Nanobody variants against a DUF6881 domain-containing protein

The surface this nanobody covered on the DUF6881 domain-containing protein consisted of strands bearing aromatic side chains, bordered by loops with both charged and nonpolar residues. Every structure and effect described here came from computer prediction, and none was measured.

Target sequence: MAIQYYRRRWTESRGDEFSSWGPATYYFEVGDDGWPTRQIEIYDSGPTLRYGPGHEEDVFGLSAQARLDQLEDWQPWAISKAEFEQAWQDMH

Starting nanobody (VHH): QWQLVESGGGLVQAGGSLRLSCTASGFRFRFLNLGWYRQTAGNEREWVALITTDGGTEYADSVKGRFTISRDNAKNTVYLQMNSLKPEDTAVYYCTAKVASLPPLSVEYWGQGTPVTVSS

Here is the predicted structure of the unmutated complex.
């Protein structure tokens, strides 16, 4: 399985104390074993959060704890590696 | 691979008590909202209890005051203490988990269930 990249807009807020951050855009890098390896969360009224090797959780959350392909078909949200890397490197 | 494994079910007389356990693996447990559902033969699954990441609890009216949900994050385990059991509590009890901070992954995970029988 090749490395896959996804971007998905989520229009509902979080289900925890950070729900005031509102909707977010999520990015995932998914390894060839089907597990997420990097993850970006860009909140409309909140921070940008990034998770990856060496930073898999913080006080706000954690990287995905499941193979995405075992939950549903993510192909409608597939993006290029270049688009993912641009979002990952955009620290602002 | 994730797992949710229930235990502690069995046969108990009315008025008695049981403690159900559910051990989660393949999750970062402290970020899970956890719950219990039950199902009697021929009926829809009924929500029983919820415990959130920060320890907040909610109960169905039918069990309030008799059942207590709790969690032990060090053991990756959620419990349902069931007291003053009635024959109406007879059901298969299911553990559930949902990652609170990841809405696009808003799938609720389900265990295989543990049967509870309350005899009169």
């Amino acid at each position: 399985m090749a490395i896959q990249y996804y971007r998905r807009r989520w229009t509902e807020s979080r289900g925890d104390e950070f729900s005031s951050w509102g909707p977010a855009t999520y990015y995932f890098e998914v390894g060839d074993d089907g597990w997420p390896t990097r993850q970006i969360e860009i909140y409309d009224s909140g921070p940008t959060l990034r998770y990856g090797p060496g930073h898999e959780e913080d006080v706000f959350g954690l990287s995905a704890q499941a193979r995405l392909d075992q939950l549903e078909d993510w192909q409608p949200w597939a993006i290029s590696k270049a688009e993912f890397e641009q979002a990952w490197q955009d620290m602002h | 691979q994730w797992q949710l494994v229930e235990s502690g079910g069995g046969l108990v007389q009315a008025g008695g008590s049981l403690r159900l356990s559910c051990t989660a693996s393949g999750f970062r447990f402290r970020f899970l909202n956890l719950g219990w559902y039950r199902q009697t033969a021929g009926n829809e699954r009924e929500w029983v209890a919820l415990i959130t990441t920060d320890g907040g609890t909610e109960y169905a009216d039918s069990v309030k005051g008799r059942f207590t949900i709790s969690r032990d994050n060090a053991k990756n385990t959620v419990y349902l203490q069931m007291n003053s059991l009635k024959p109406e509590d007879t059901a298969v009890y299911y553990c559930t988990a949902k990652v609170a901070s990841l809405p696009p992954l808003s799938v609720e995970y389900w265990g295989q269930g543990t049967p509870v029988t309350v005899s009169s």

Numbering runs sequentially along each chain and follows no antibody scheme. At the start, the binder's CDR1 loop paired R28 and R30 with target E57, while its F31 lay against target E57, G61 and L62. In CDR3, P103 and P104 rested on target W10 and Y26, and L102, L105 and Y109 together covered target A64, L68 and L71. Each candidate was built on, and compared with, the best design so far, called the reference.

1. Swapping A100Y and L102A together in CDR3 lowered predicted affinity. Binder A100 had only grazed target G15 and D16, while L102 had leaned on target A64. The candidate could not be placed reliably on the target, so crowding by the tyrosine and loss of the leucine contact were both possible causes. The starting design remained the reference.

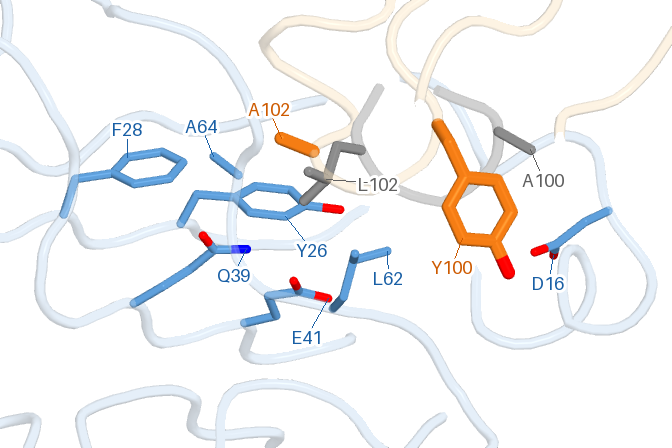
The A100Y and L102A swaps near target D16, E41 and A64, with old side chains in gray, new ones in orange and target residues in blue. Dashes in these pictures mark polar contacts in a single prediction; the description keeps to bonds found in a majority of the models.

2. With L102Q alone, the nanobody was predicted to bind more tightly. Where leucine had touched target A64, glutamine hydrogen-bonded to target E41 and the backbone of L62, suggesting that its amide satisfied polar groups a hydrocarbon could not. Elsewhere, binder R30 gained a hydrogen bond to the target D58 backbone, T53 bonded to target E17, and A100 settled against target G15. L102Q was carried forward.

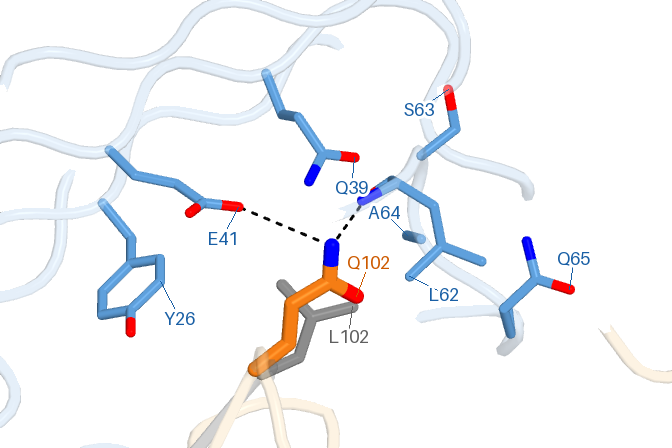
L102Q beside target E41, L62 and A64.

3. Computed binding went down sharply with Q102Y plus L105A. These swaps removed both the amide that bonded to target E41 and L62 and a leucine nestled among target F28, A64, L68 and L71. No dependable model of the complex emerged, and either loss could have been responsible.

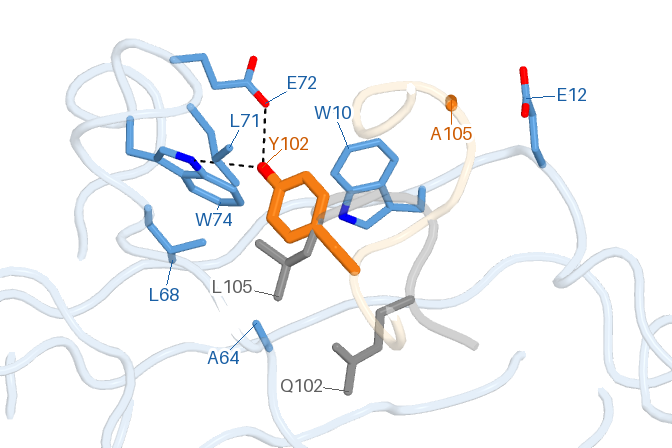
Q102Y and L105A with target W10, A64, L68 and L71.

4. The candidate carrying F31M and P104A was predicted to bind much more weakly. Binder F31 had covered target E57, G61 and L62, and P104 had sat against the rings of target W10, Y26 and W74. Both swaps gave up a rigid ring, which may have loosened the fit, but the new arrangement was too uncertain to tell.

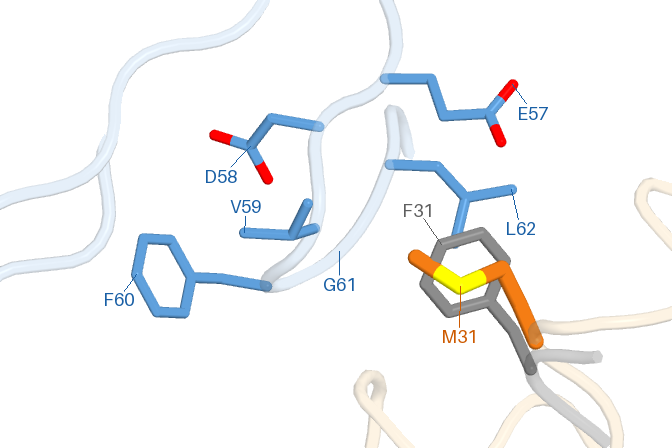
F31M next to target E57, G61 and L62.

5. Predicted affinity fell when F31H in CDR1 was combined with T53K in CDR2. Histidine kept the phenylalanine's neighbours and added a hydrogen bond to target E57. Lysine replaced a hydrogen bond to target E17 with salt bridges to D16 and E17, but also approached the target's positive R14, and binder R30 lost its bond to the target D58 backbone. Repulsion or the cost of burying polar groups may have outweighed the new pairings.

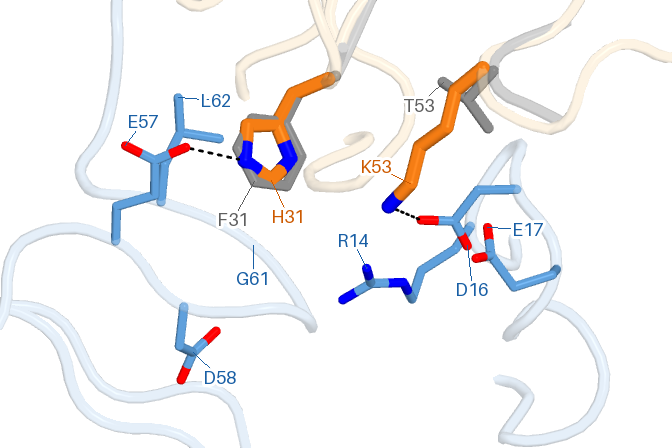
F31H and T53K among target R14, D16, E17 and E57.

6. D54L with S101I sent computed binding down. Both original residues had made only glancing contact, whereas leucine now pressed on target E17 and isoleucine on target R14, G61 and L62. Meanwhile, binder N33 lost its hydrogen bond to the target G15 backbone, T53 its bond to target E17, and A100 its contact with target D16. The added bulk seemed to disturb the hold on that target loop.

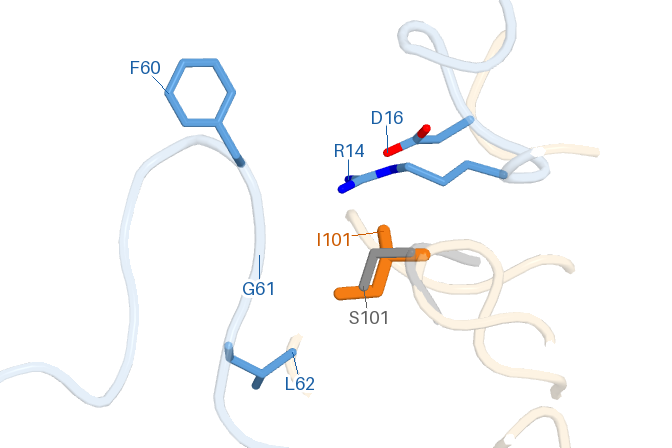
S101I alongside target R14, G61 and L62.

7. A polar pair at the same positions, D54N and S101Q, was predicted to bind more weakly than the reference. Asparagine lay against target E17, and glutamine reached target R14 and G61 while hydrogen-bonding to the L62 backbone. These apparent gains did not explain the decline.

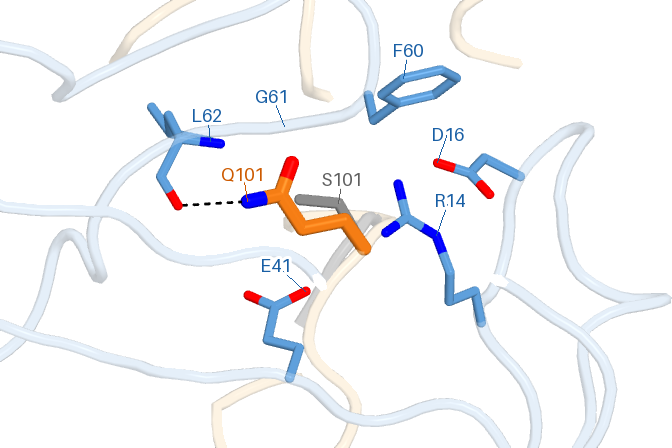
S101Q with target R14, E41, G61 and L62.

8. Pairing Q102L with P103W produced a large fall in predicted affinity. The return to leucine gave up the amide bonded to target E41 and L62, and tryptophan replaced a compact proline fitted against target W10, E12 and R14. The binder's placement became uncertain. Leucine had already proved less favorable than glutamine in candidate 2, so the tryptophan could not be assigned all the blame.

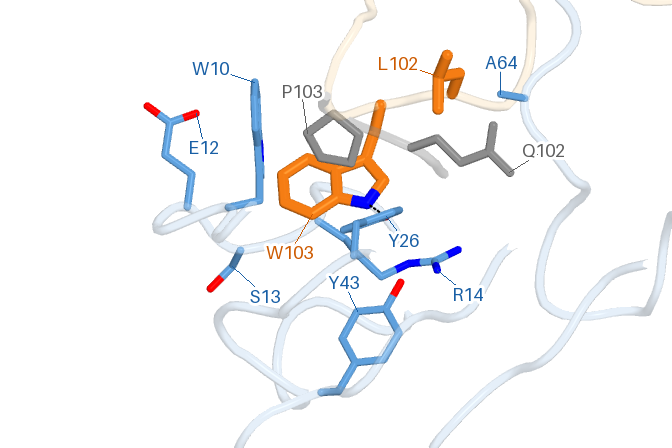
Q102L and P103W near target W10, E12, R14 and A64.

9. D54F in CDR2 and V107T in CDR3 together drove computed binding far down. Binder D54 had just brushed target E17, while V107 had made a nonpolar contact with target L71. Threonine's hydroxyl might have suited that leucine poorly, or phenylalanine might have been too large, but there was no trustworthy structure to settle it.

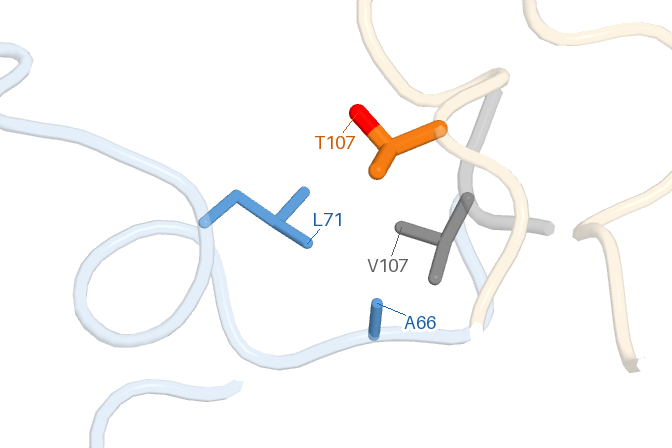
V107T beside target A66 and L71.

10. Predicted affinity rose with G56S in CDR2 and V99Y in CDR3. Valine had reached only target Q65, while the longer tyrosine spanned both L62 and Q65. Binder position 56 had no consistent target contact before or after, making the tyrosine the likelier contributor, although neither swap was tested alone. Binder R30 lost its bond to the target D58 backbone. Both swaps joined L102Q in the reference.

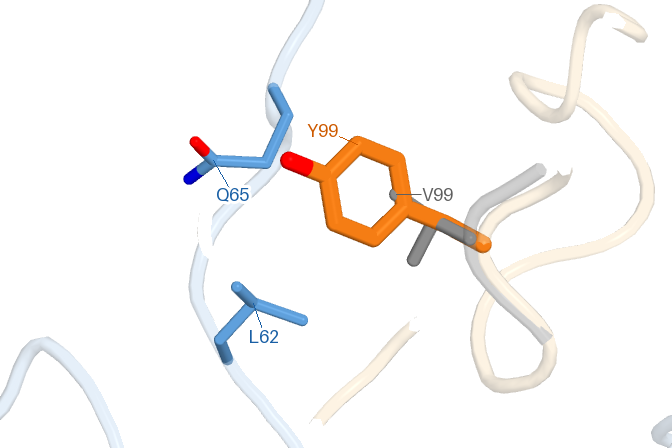
V99Y next to target L62 and Q65.

11. The single swap S101Y was predicted to weaken binding greatly. Serine had sat lightly among target residues including R14, D16, Y26, E41 and L62, and tyrosine packed only against R14. Binder P103 moved from target R14 toward Y26, and L105 lost target F28, although Q102 gained contacts with target S63 and A64. The ring was probably too large to fit without displacing its CDR3 neighbours.

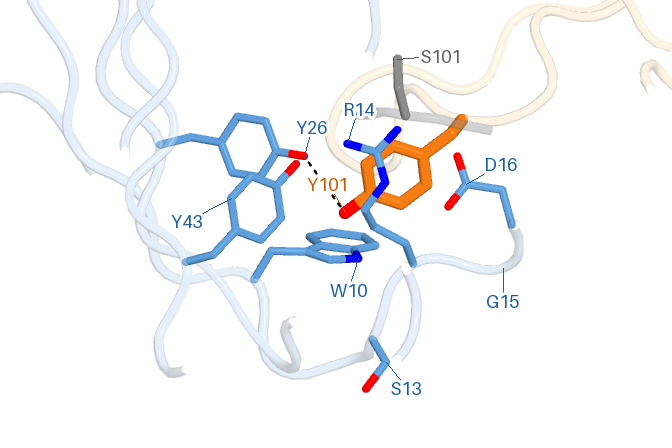
S101Y among target R14, D16, Y26 and Y43.

12. Computed binding dropped steeply for N33Y with P103F. Tyrosine kept the asparagine's hydrogen bond to the target G15 backbone and added another to that of D16, while phenylalanine retained target W10 but exchanged R14 for E12. Binder Q102 picked up target A64 and Q65, yet the backbone-to-backbone bond between binder A100 and target G15 disappeared. One or both rings may have propped the main chains apart.

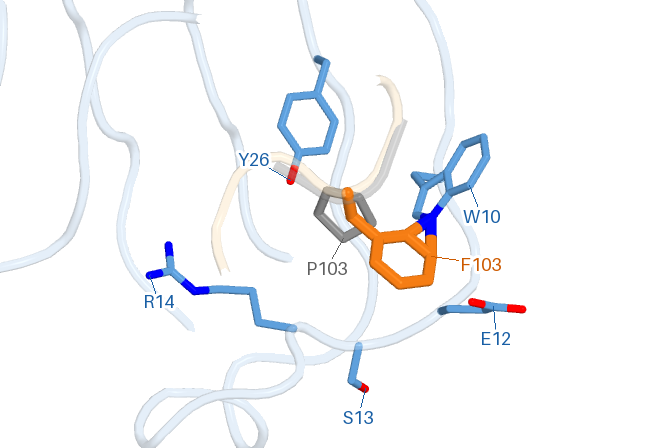
P103F near target W10, E12 and R14.

13. Q102G and P103G left predicted affinity about unchanged. Position 102 gave up its hydrogen bond to the target L62 backbone, and position 103 traded contact with target W10 and R14 for a backbone hydrogen bond to target Y26. Binder A100 lost its bond to target G15, while P104 gained target R8 and V107 gained target L71. Gains and losses apparently balanced, so glutamine was not indispensable here. The reference stayed as it was.

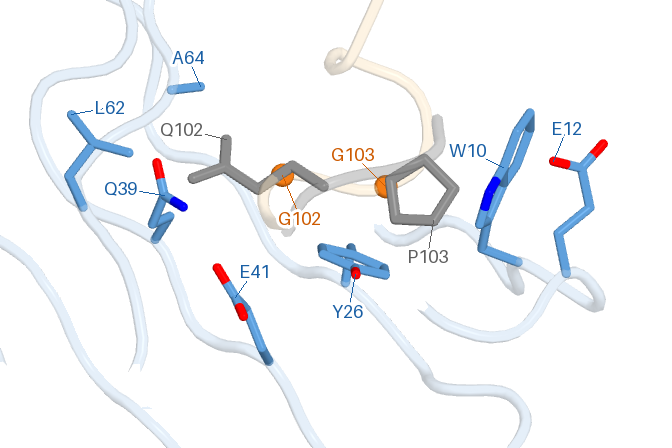
Q102G and P103G with target W10, Y26, E41 and L62.

14. Combining S101Y with P103N gave a candidate predicted to bind far more weakly. Tyrosine contacted target R14, D16, G61 and L62, bonding to the L62 backbone, and asparagine lay on target Y26 instead of the proline's W10 and R14. The nanobody shifted on the target, gaining a salt bridge from its R28 to target E56 but losing the bond from its N33 to target G15. As in candidate 11, bulk at 101 appeared hard to accommodate.

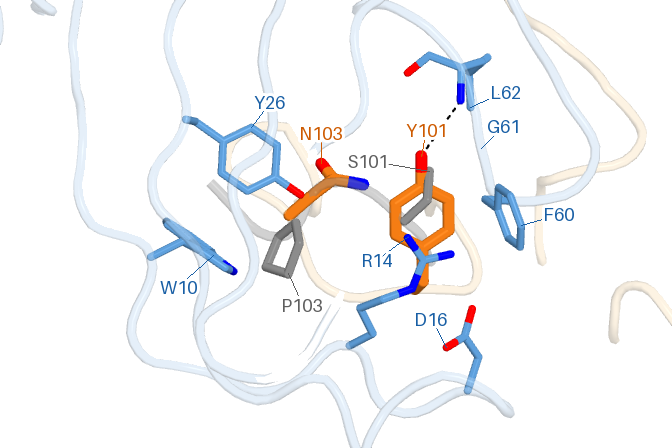
S101Y and P103N beside target W10, R14, Y26 and L62.

15. With N33P and Y99F, predicted affinity fell a long way. Proline could not supply the hydrogen bond that binder N33 had made to the target G15 backbone, and it may also have strained CDR1. Phenylalanine kept the ring that had covered target L62 and Q65 but lacked the hydroxyl. No reliable binding geometry was found, and the two effects could not be separated.

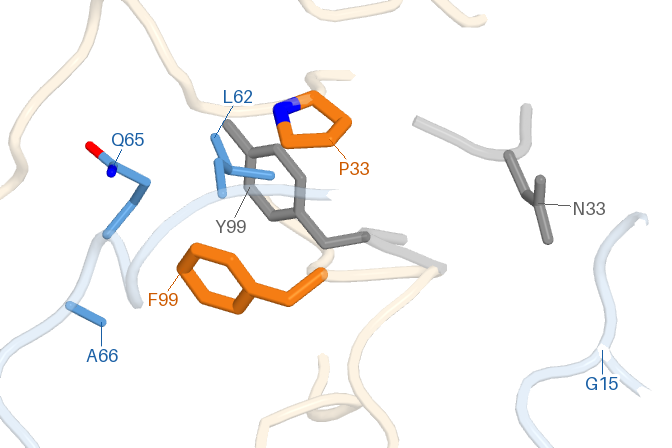
N33P and Y99F near target G15, L62 and Q65.

16. F31I together with Y99Q cut computed binding severely. Both binder rings had rested on target L62, with F31 also covering target E57 and G61 and Y99 reaching target Q65. That stretch may have preferred broad, flat side chains, though the candidate's position was too poorly defined to confirm this.

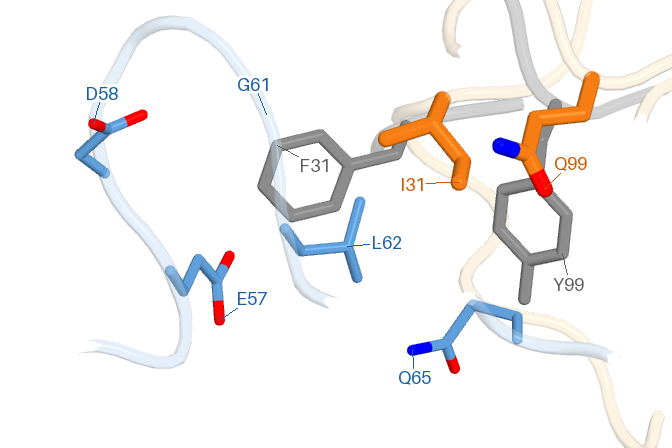
F31I and Y99Q with target E57, G61, L62 and Q65.

17. The candidate with P103G and P104Y was predicted to bind more tightly. Tyrosine kept the proline's contacts with target W10, Y26 and W74, extended to F28, A64 and L68, and hydrogen-bonded to target Q39. A ring with a polar tip plausibly suited this mostly nonpolar pocket. Glycine, unlike the proline that had lain on target W10 and R14, scarcely met W10, but may have given the loop freedom to seat the tyrosine. Binder L105 relinquished target F28, A64 and L71, while Q102 gained target A64 and bonds to the S63 and Q65 backbones. Both swaps entered the reference.

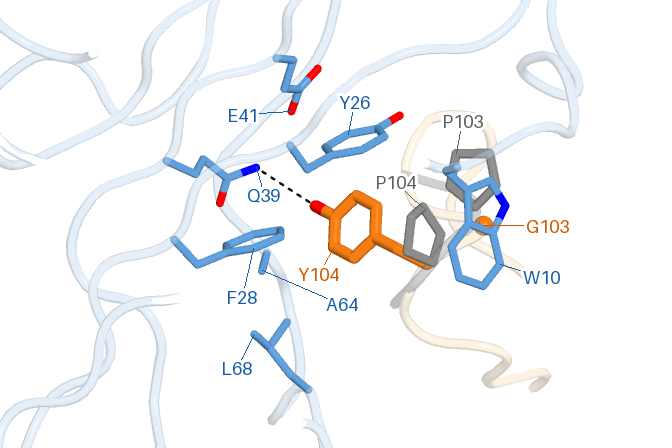
P103G and P104Y among target W10, Y26, F28, Q39 and L68.

18. Y99A with L105F brought a steep fall in predicted affinity. Alanine removed the ring lying across target L62 and Q65, and phenylalanine enlarged a side chain that had fitted against target A66 and L68. Lost packing, crowding or both could have mattered, but the complex was not modelled with enough certainty to say.

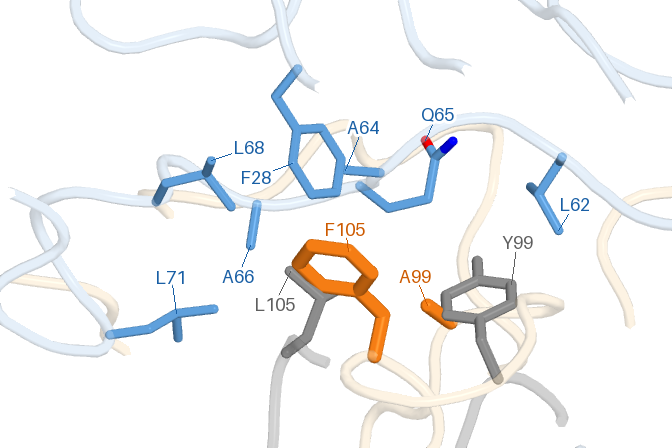
Y99A and L105F near target L62, Q65, A66 and L68.

The best design overall was candidate 17, carrying G56S, V99Y, L102Q, P103G and P104Y. It was predicted to bind far more tightly than the starting nanobody, and its interface was modelled with confidence.

Final nanobody: QWQLVESGGGLVQAGGSLRLSCTASGFRFRFLNLGWYRQTAGNEREWVALITTDGSTEYADSVKGRFTISRDNAKNTVYLQMNSLKPEDTAVYYCTAKYASQGYLSVEYWGQGTPVTVSS

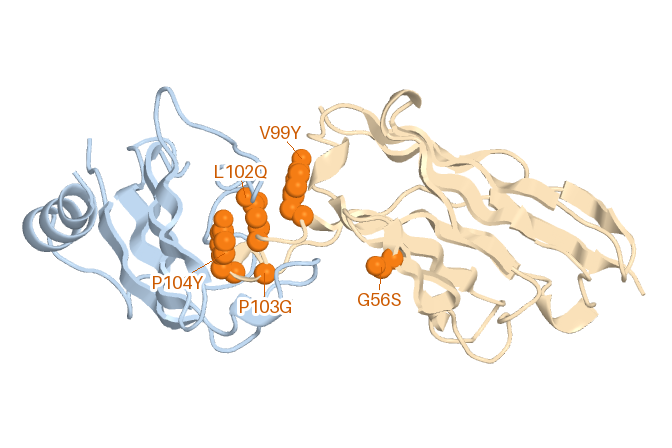
The whole final complex, with the target in pale blue, the binder in pale orange and side chains that differ from the start as orange spheres.

For this target, the predictions favored an interface led by CDR3. Binder position 104 suited a tyrosine reaching among target W10, Y26, F28 and W74 and bonding to Q39, tested only with glycine at 103. Tyrosine at 99 covered target L62 and Q65. Glutamine at 102 bonded to the target backbone and was preferred over leucine, although glycines at 102 and 103 together were tolerated. Aliphatic L105 and V107 completed the contact along target A66, L68 and Q70. In CDR1, the favored design kept R28 and R30 paired with target E57, F31 against target G61 and L62, and N33 bonded to the target G15 backbone, which binder A100 also held.

The clearest thing to avoid was enlarging binder S101, since tyrosine alone sharply lowered predicted affinity and every paired swap there lowered it too. On evidence from pairs only, the predictions also disfavored large aromatics at 103, replacing F31, N33, D54 or L105, and giving up Y99. Extra contacts often accompanied weaker computed binding, so a new side chain was best judged by what happened across the whole interface.